Sequential edits to a nanobody modelled against a fungal RlpA-like domain

The target was an RlpA-like protein double-psi beta-barrel domain-containing protein from Helotiales, and the sequence used may be one domain of it. The binder was a nanobody of 112 residues. Residues in both chains are numbered sequentially, so the nanobody numbers do not follow an antibody scheme. Structures and outcomes alike were computed, and any real effect on binding would have to be confirmed by experiment.

Target sequence: MTYYEAGLGACGLTNNGTTDKVVALPHVLMGPLSNTNPYCGKTITIKCPSTGKTTTATVVDKCMGCNDYAIDLSNAAFLDLDELAIGRTNATWWFN

Starting nanobody sequence: EVQLVESGGGLVQAGGSLRLSCVASGIGSSTDDMAWYRQPPGNERDWVATIFRENLLYADSVKGRFTVSRDNAKNTLYLQMNSLEPEDTATYYCWDVLNEIWGQGTLVTVSS

Predicted starting complex, target first:
């Protein structure tokens, strides 16, 4: 997992990444639809194996730079799991 | 390269059932993470269901009626469609998530 500055996302919503626990899912999973993406508004649970911490986040964006199934979290969601200074760490996540 | 071939479509009466198959072949093919989409005549392609790791996700319009499954030994994805309605009439496509590949589609027609 990594983190990003949340704002206007692919789901058409604007989010404040300092307060909102939101996530951008990898583009390969979110798929090629030209209409409203069906994954928008779904929630995921994220576990950080190195810290043992968990959080939940709402899907609001598509991560075009994410390889495979990597996810990109708002600062609020990332900070539940680890320090921002780490930049990138492992995550296990699933749909609720 | 990966290829996806759907089959099992046809004409069925409302309230009936069909089972669709999607066979994956080629180097690097798998049925690990896949989805079903459908395109009703004259309309845009819509999401139907996804199998992603241990998660099974369904569109609200099909939840409780459709079941996605896979048989990794046969490299095949299935869609069991029960209680079919005329609104389910569409060409059904499978989608390989990591390879970003569509199948050719199989037509399902539900008559009233």
């Amino acid at each position: 997992m990594t983190y990003y500055e949340a704002g206007l996302g692919a789901c058409g919503l604007t989010n404040n990444g300092t307060t909102d626990k939101v996530v951008a899912l990898p583009h390969v999973l979110m798929g090629p639809l030209s209409n409203t993406n069906p994954y928008c508004g779904k929630t995921i649970t994220i576990k950080c194996p190195s810290t043992g911490k968990t959080t939940t986040a709402t899907v609001v964006d598509k991560c075009m730079g994410c390889n495979d199934y990597a996810i990109d979290l708002s600062n609020a969601a990332f900070l539940d799991l680890d320090e921002l200074a780490i930049g990138r760490t492992n995550a296990t996540w699933w749909f609720n | 390269e990966v290829q996806l071939v759907e089959s099992g479509g046809g004409l069925v009466q409302a309230g009936g059932s069909l089972r669709l198959s999607c066979v994956a072949s080629g180097i690097g093919s798998s049925t690990d993470d896949m989805a079903w989409y459908r395109q009703p005549p004259g309309n845009e392609r819509d999401w139907v269901a996804t199998i992603f790791r241990e998660n099974l996700l369904y569109a609200d319009s099909v939840k409780g009626r459709f079941t996605v499954s896979r048989d990794n030994a046969k490299n095949t994805l299935y869609l069991q469609m029960n209680s079919l309605e005329p609104e389910d009439t569409a060409t059904y496509y499978c989608w390989d998530v990591l390879n970003e590949i569509w199948g050719q589609g199989t037509l399902v027609t539900v008559s009233s």

In the starting model, the CDR2 loop supplied much of the interface. Phe52 lay against target Leu29, Tyr69, Trp93 and Phe95. Beside it, Arg53 touched target Tyr69 and hydrogen-bonded to the backbone of Trp93, Asn55 did the same with the backbone of Phe95, and Leu57 met Tyr39 and Phe95. Thr50 hydrogen-bonded to target Tyr39, and Asp33 in CDR1 to Tyr69. In CDR3, Trp95 covered target Pro32, Val97 sat among Val28, Leu29 and Tyr69, Leu98 touched Tyr69, and Glu100 reached Val28. Framework residues Tyr37, Trp47 and Trp102 contacted target Leu33, Pro38 with Lys42, and Pro32. Each candidate below was compared with the parent, meaning the best design up to that point.

The first candidate carried T50L, in CDR2. It underperformed the parent in silico, and the starting design was kept. Thr50 had hydrogen-bonded to target Tyr39. Leucine's side chain cannot form such a bond, which may account for the loss, although the model gave no reliable placement for Leu50.

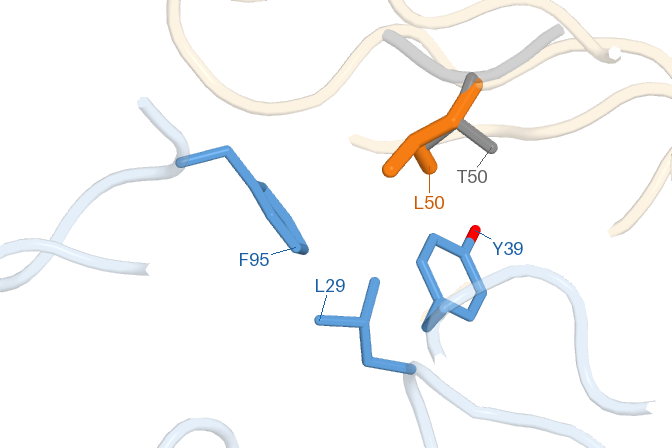
Close-up of T50L near target Leu29, Tyr39 and Phe95, with the old side chain in gray, the new one in orange and the target's residues in blue. These views use one predicted model apiece and draw its polar contacts as dashes; a bond that most other predictions lack is treated as absent in the text.

D33L, in CDR1, was the next edit, and its predicted affinity was lower than the parent's, so it was dropped. Asp33 had both touched target Tyr69 and hydrogen-bonded to it. Leucine is uncharged and offers no hydrogen bond, a likely reason for the drop, but its position was not modelled with confidence.

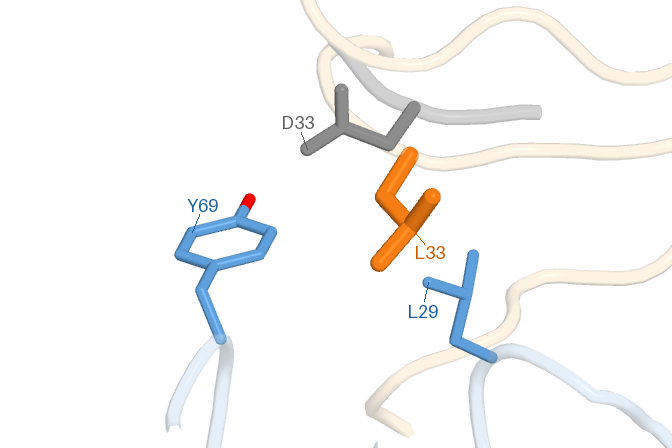
Close-up of D33L near target Leu29 and Tyr69.

V97I changed a CDR3 residue that faced target Val28, Leu29 and Tyr69. The modelled interface improved, and the edit was carried forward. Isoleucine touched the same three target residues as valine had. Its slightly larger hydrophobic side chain probably filled this greasy patch better.

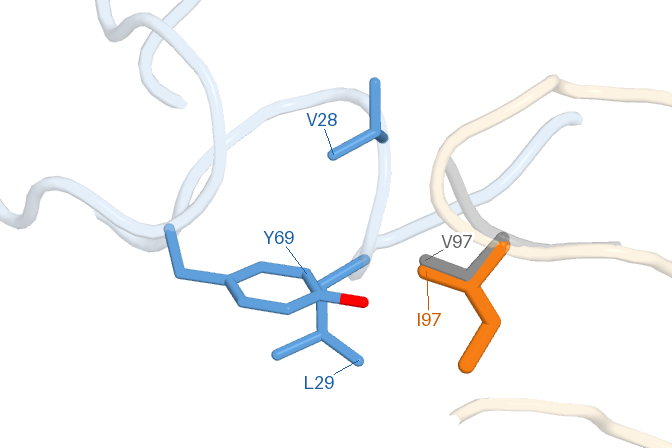
Close-up of V97I near target Val28, Leu29 and Tyr69.

I97Q then replaced the new isoleucine at the same position. The modelled interface deteriorated sharply, and Ile97 stayed. Glutamine's polar amide is a poor match for a site lined by target Val28 and Leu29, which probably explains the result. The model did not settle on a dependable pose for it.

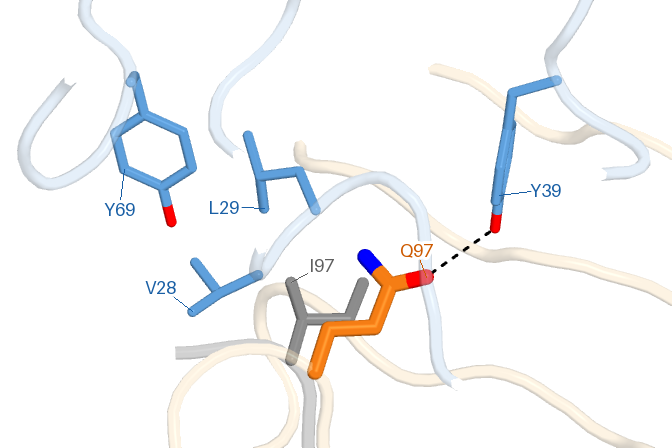
Close-up of I97Q near target Val28, Leu29, Tyr39 and Tyr69.

F52Y, in CDR2, added a hydroxyl to an aromatic ring. The candidate outperformed the parent in silico and replaced it. Tyr52 kept its contacts with target Leu29, Tyr69 and Trp93, lost the one with Phe95, and gained a side-chain hydrogen bond to the backbone of Asp68. That bond may have helped, since phenylalanine could not make it. Elsewhere, Asn55 gained contact with target Trp94, while Ile97 and Leu98 no longer touched Tyr69.

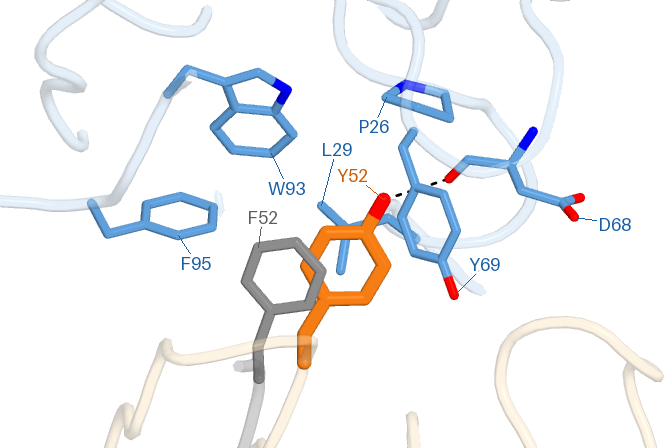
Close-up of F52Y near target Pro26, Leu29, Asp68, Tyr69, Trp93 and Phe95.

N55D + L98P altered CDR2 and CDR3 together. Predicted affinity was higher, and both edits were carried forward. Asp55 preserved what Asn55 had done: contact with target Trp94 and Phe95, and a side-chain hydrogen bond to the backbone of Phe95. Leu98 had touched target Asp68, whereas Pro98 only grazed Val28. Arg53 now contacted target Trp93 and regained the hydrogen bond to its backbone, while Tyr52 lost its bond to the backbone of Asp68. The gain cannot be assigned to either edit alone.

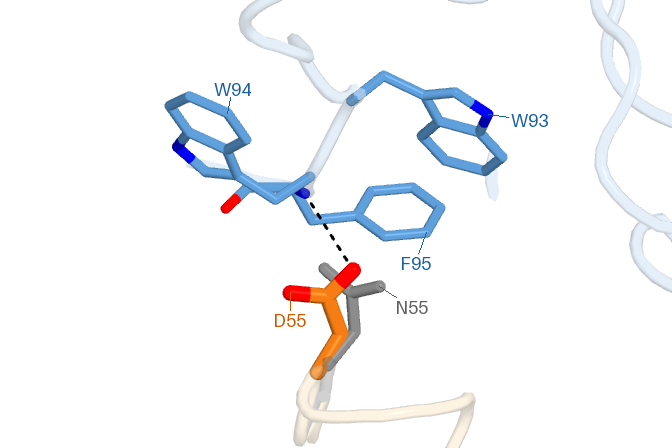
Close-up of N55D near target Trp93, Trp94 and Phe95.

W95V, in CDR3, cut a large aromatic side chain down to a small aliphatic one. It fell far below the parent in predicted affinity and was discarded. Trp95 had covered target Pro32. Valine has much less surface to offer there, a probable cause, though its own contacts could not be read from the model.

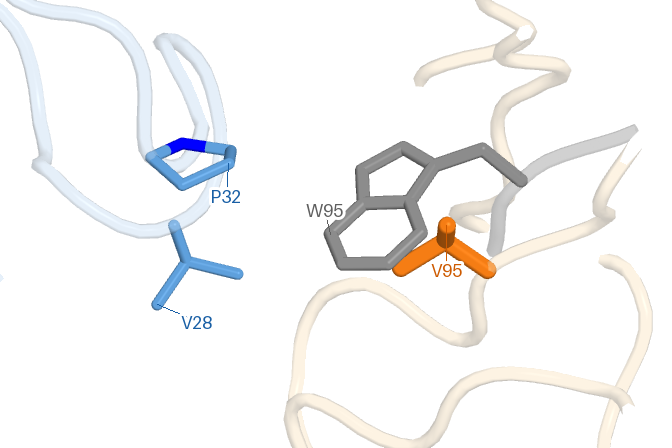
Close-up of W95V near target Val28 and Pro32.

T50D + R53L changed two CDR2 residues at once. The pair underperformed the parent heavily in silico, and neither edit was kept. Thr50 had touched and hydrogen-bonded to target Tyr39, while Arg53 had contacted Tyr69 and Trp93 and bonded to the backbone of Trp93. Leucine cannot replace that last bond, but the two effects were not separated, and neither new residue was placed confidently.

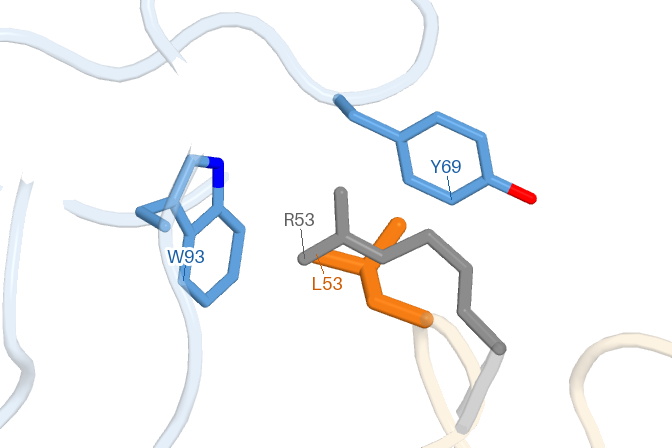
Close-up of R53L, with the variant laid onto the earlier design's pose, near target Tyr69 and Trp93.

S29A, in CDR1, came out about level with the parent in predicted affinity, and the parent was retained. Neither Ser29 nor Ala29 made a lasting contact with the target, so a change this small at a position away from the interface would be expected to matter little.

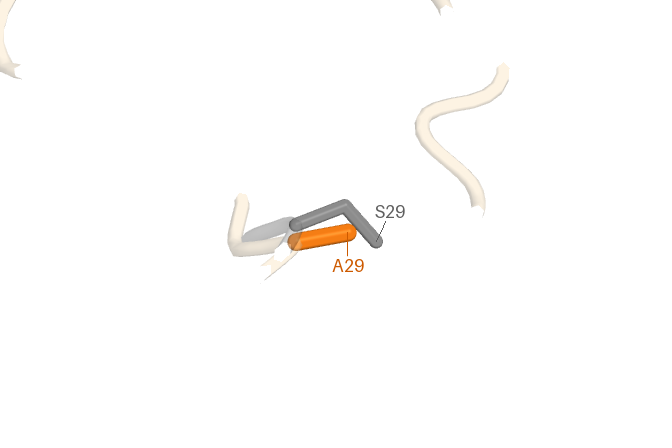
Close-up of S29A, where no target residue is close enough to be drawn.

D55L, in CDR2, put a hydrophobic side chain in place of a charged one. The modelled interface deteriorated markedly, and Asp55 stayed. Asp55 had touched target Trp94 and Phe95 and hydrogen-bonded to the backbone of Phe95. Leucine cannot make that bond, the likeliest reason for the fall, although no trustworthy pose emerged for it.

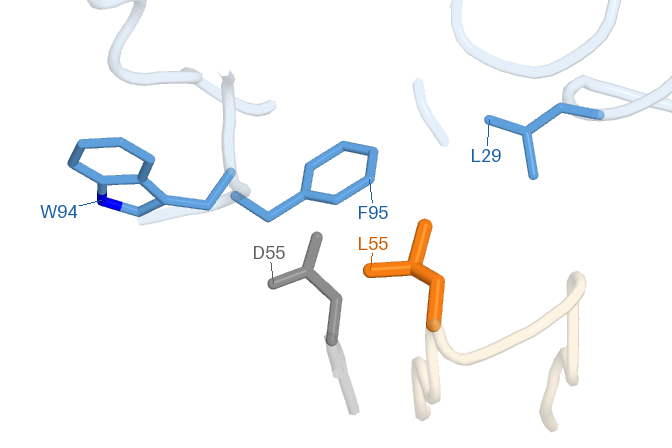
Close-up of D55L near target Leu29, Trp94 and Phe95.

W95M returned to the CDR3 tryptophan. It too underperformed the parent in silico by a wide margin, and Trp95 was kept. Methionine is longer than valine and still hydrophobic, but it is not aromatic. Together with W95V, this suggests that the broad ring matters against target Pro32, though methionine's placement was uncertain.

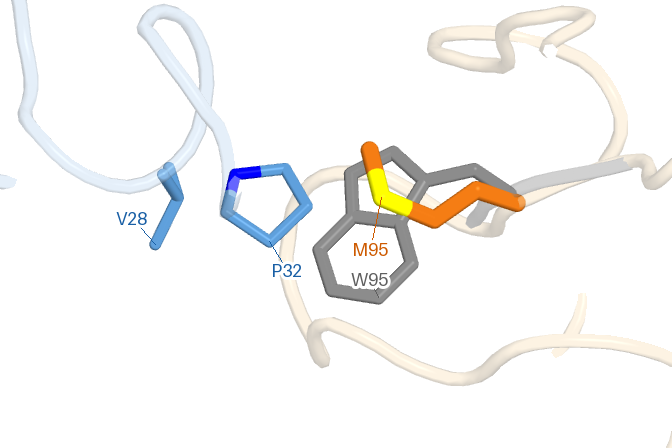
Close-up of W95M, with the variant laid onto the earlier design's pose, near target Val28 and Pro32.

R53K kept the positive charge at CDR2 position 53. Predicted affinity was nonetheless far lower, and the edit was rejected. Arg53 had touched target Tyr69 and Trp93 and hydrogen-bonded to the backbone of Trp93. Charge alone therefore seems not to suffice, and arginine's larger, flatter end group may be needed. The model left Lys53 without a reliable position.

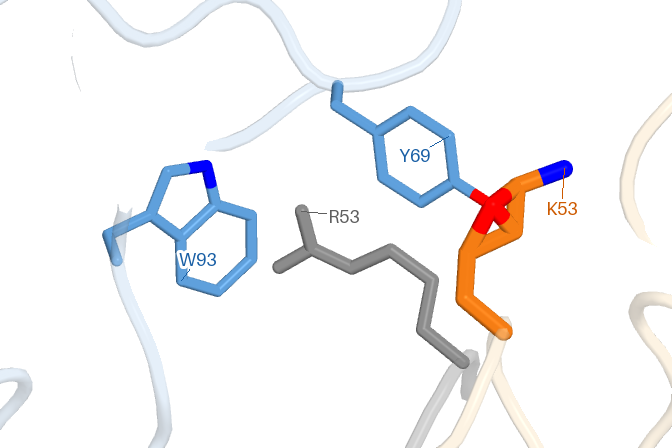
Close-up of R53K near target Tyr69 and Trp93.

Y52L swapped the CDR2 tyrosine for an aliphatic residue. The candidate did far worse than the parent in silico, and Tyr52 remained. Leu52 still touched target Leu29, Tyr69 and Trp93, and added Phe95, while Ile97 regained Tyr69. Arg53, however, lost all its contacts with target Tyr69 and Trp93, including the backbone hydrogen bond. The loss at this neighbour, along with the missing aromatic ring, may explain the fall.

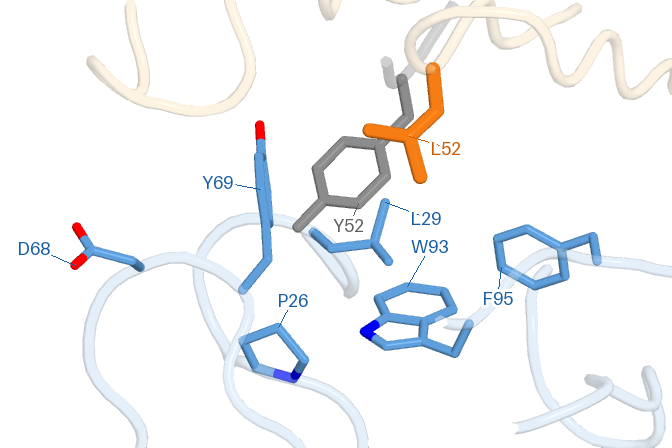
Close-up of Y52L near target Pro26, Leu29, Asp68, Tyr69, Trp93 and Phe95.

D55S + P98L changed CDR2 and CDR3 together, restoring leucine at position 98. The modelled interface deteriorated, and the parent was unchanged. Ser55 kept only faint contact with target Trp94 and Phe95 and lost the hydrogen bond to the backbone of Phe95. Leu98 touched target Asp68 again, and Tyr52 regained its bond to that residue's backbone. These gains did not offset the deficit, but the pair alone could not show which edit caused it.

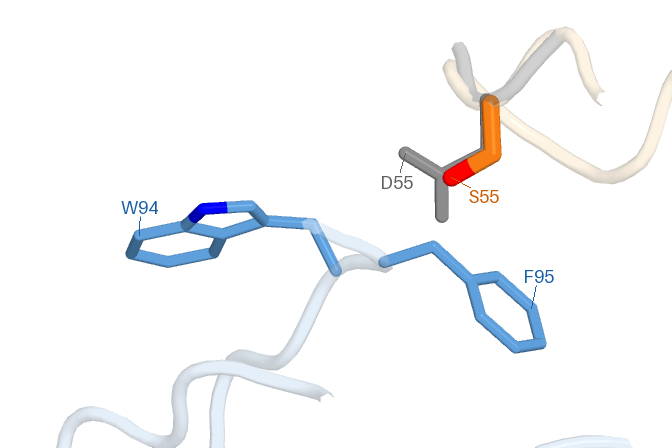
Close-up of D55S near target Trp94 and Phe95.

Y52W + L57F enlarged two hydrophobic contact residues in CDR2. Predicted affinity was much lower, and both edits were dropped. Tyr52 had met target Leu29, Tyr69 and Trp93, and Leu57 had met Tyr39 and Phe95. The added bulk may have been too much for the site, but neither new side chain was placed dependably, and the blame cannot be divided.

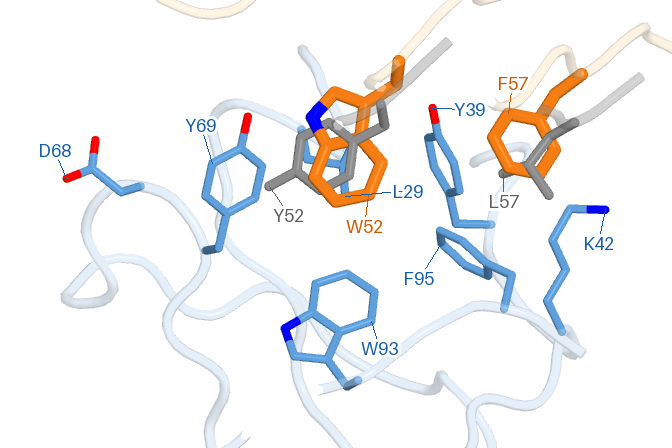
Close-up of Y52W + L57F near target Leu29, Tyr39, Lys42, Asp68, Tyr69, Trp93 and Phe95.

D33E + L57M paired two conservative edits, in CDR1 and CDR2. The candidate still underperformed the parent by a large margin in silico and was set aside. Glu33 kept both the contact and the hydrogen bond to target Tyr69, and Met57 still touched Tyr39 and Phe95. The listed contacts therefore do not explain the result.

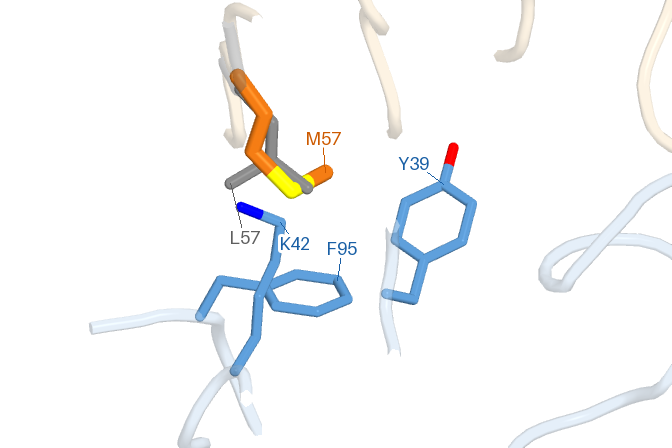
Close-up of L57M near target Tyr39, Lys42 and Phe95.

Y52N placed a small polar side chain at CDR2 position 52. The modelled interface deteriorated greatly, and Tyr52 was retained. Asparagine lacks the ring that had spanned target Leu29, Tyr69 and Trp93, which probably left this hydrophobic area poorly covered. Its pose was not resolved with confidence.

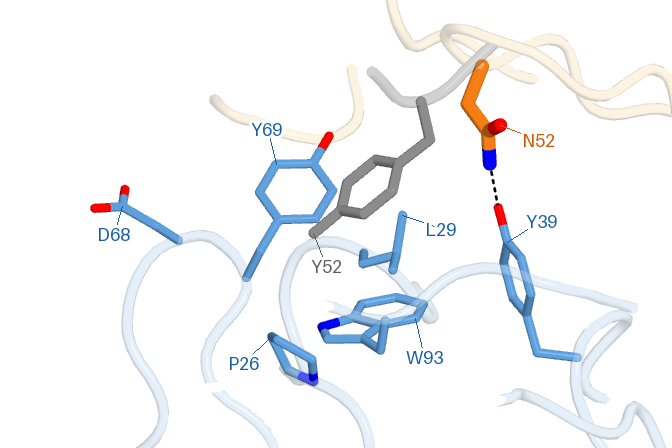
Close-up of Y52N near target Pro26, Leu29, Tyr39, Asp68, Tyr69 and Trp93.

D55W substituted a large aromatic residue in CDR2. Predicted affinity dropped steeply, and the edit was not kept. Trp55 did touch target Trp93, Trp94 and Phe95, one residue more than Asp55 had. Yet the hydrogen bond to the backbone of Phe95 was gone, and Arg53 lost its contact with Trp93 and its bond to that backbone. Extra aromatic contact apparently did not repay those losses.

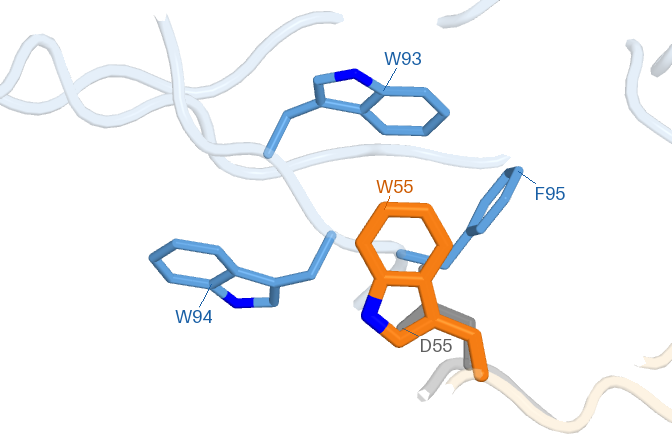
Close-up of D55W near target Trp93, Trp94 and Phe95.

D55S was tested by itself. It underperformed the parent in silico, so Asp55 stayed. Ser55 made only marginal contact with target Phe95, and lost both Trp94 and the backbone hydrogen bond. Serine is polar but shorter and uncharged, which may be why it could not stand in for aspartate. The result also shows that this edit was unfavorable without P98L.

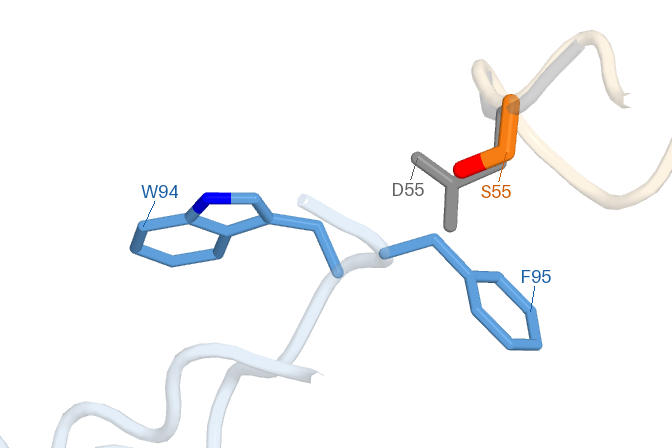
Close-up of D55S near target Trp94 and Phe95.

The overall best was thus the design carrying V97I, F52Y, N55D and L98P, and its predicted affinity was far higher than the starting design's. Its modelled interface, held with moderate confidence, also included a hydrogen bond from framework Glu44 to target Asn35.

Final nanobody sequence: EVQLVESGGGLVQAGGSLRLSCVASGIGSSTDDMAWYRQPPGNERDWVATIYREDLLYADSVKGRFTVSRDNAKNTLYLQMNSLEPEDTATYYCWDIPNEIWGQGTLVTVSS

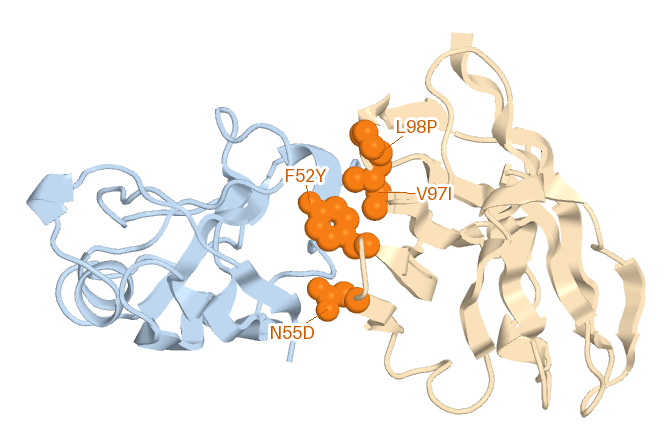
The whole final complex, with the target in pale blue, the binder in pale orange, and the side chains that differ from the start as orange spheres.

Taken together, the predictions favored a binder that joins hydrophobic cover to a few well-placed polar side chains. Position 52 favored tyrosine over phenylalanine, leucine and asparagine against target Leu29, Tyr69 and Trp93; tryptophan was tested only alongside another edit. Position 53 favored arginine, and even lysine fared badly. Position 55 favored a compact acid able to hydrogen-bond to the backbone of target Phe95, and leucine, serine and tryptophan all did worse. Its advantage over asparagine remains unproven, because N55D arrived with L98P. Position 95 favored tryptophan over target Pro32, and position 97 an aliphatic side chain, isoleucine above valine, beside Val28 and Leu29. Threonine at 50 and aspartate at 33 were each favored over leucine, in keeping with their hydrogen bonds to target Tyr39 and Tyr69. What to avoid, on these predictions, is a greasy residue in place of a hydrogen-bonding one, a polar residue at position 97, and added bulk at position 55 that costs Arg53 its contacts.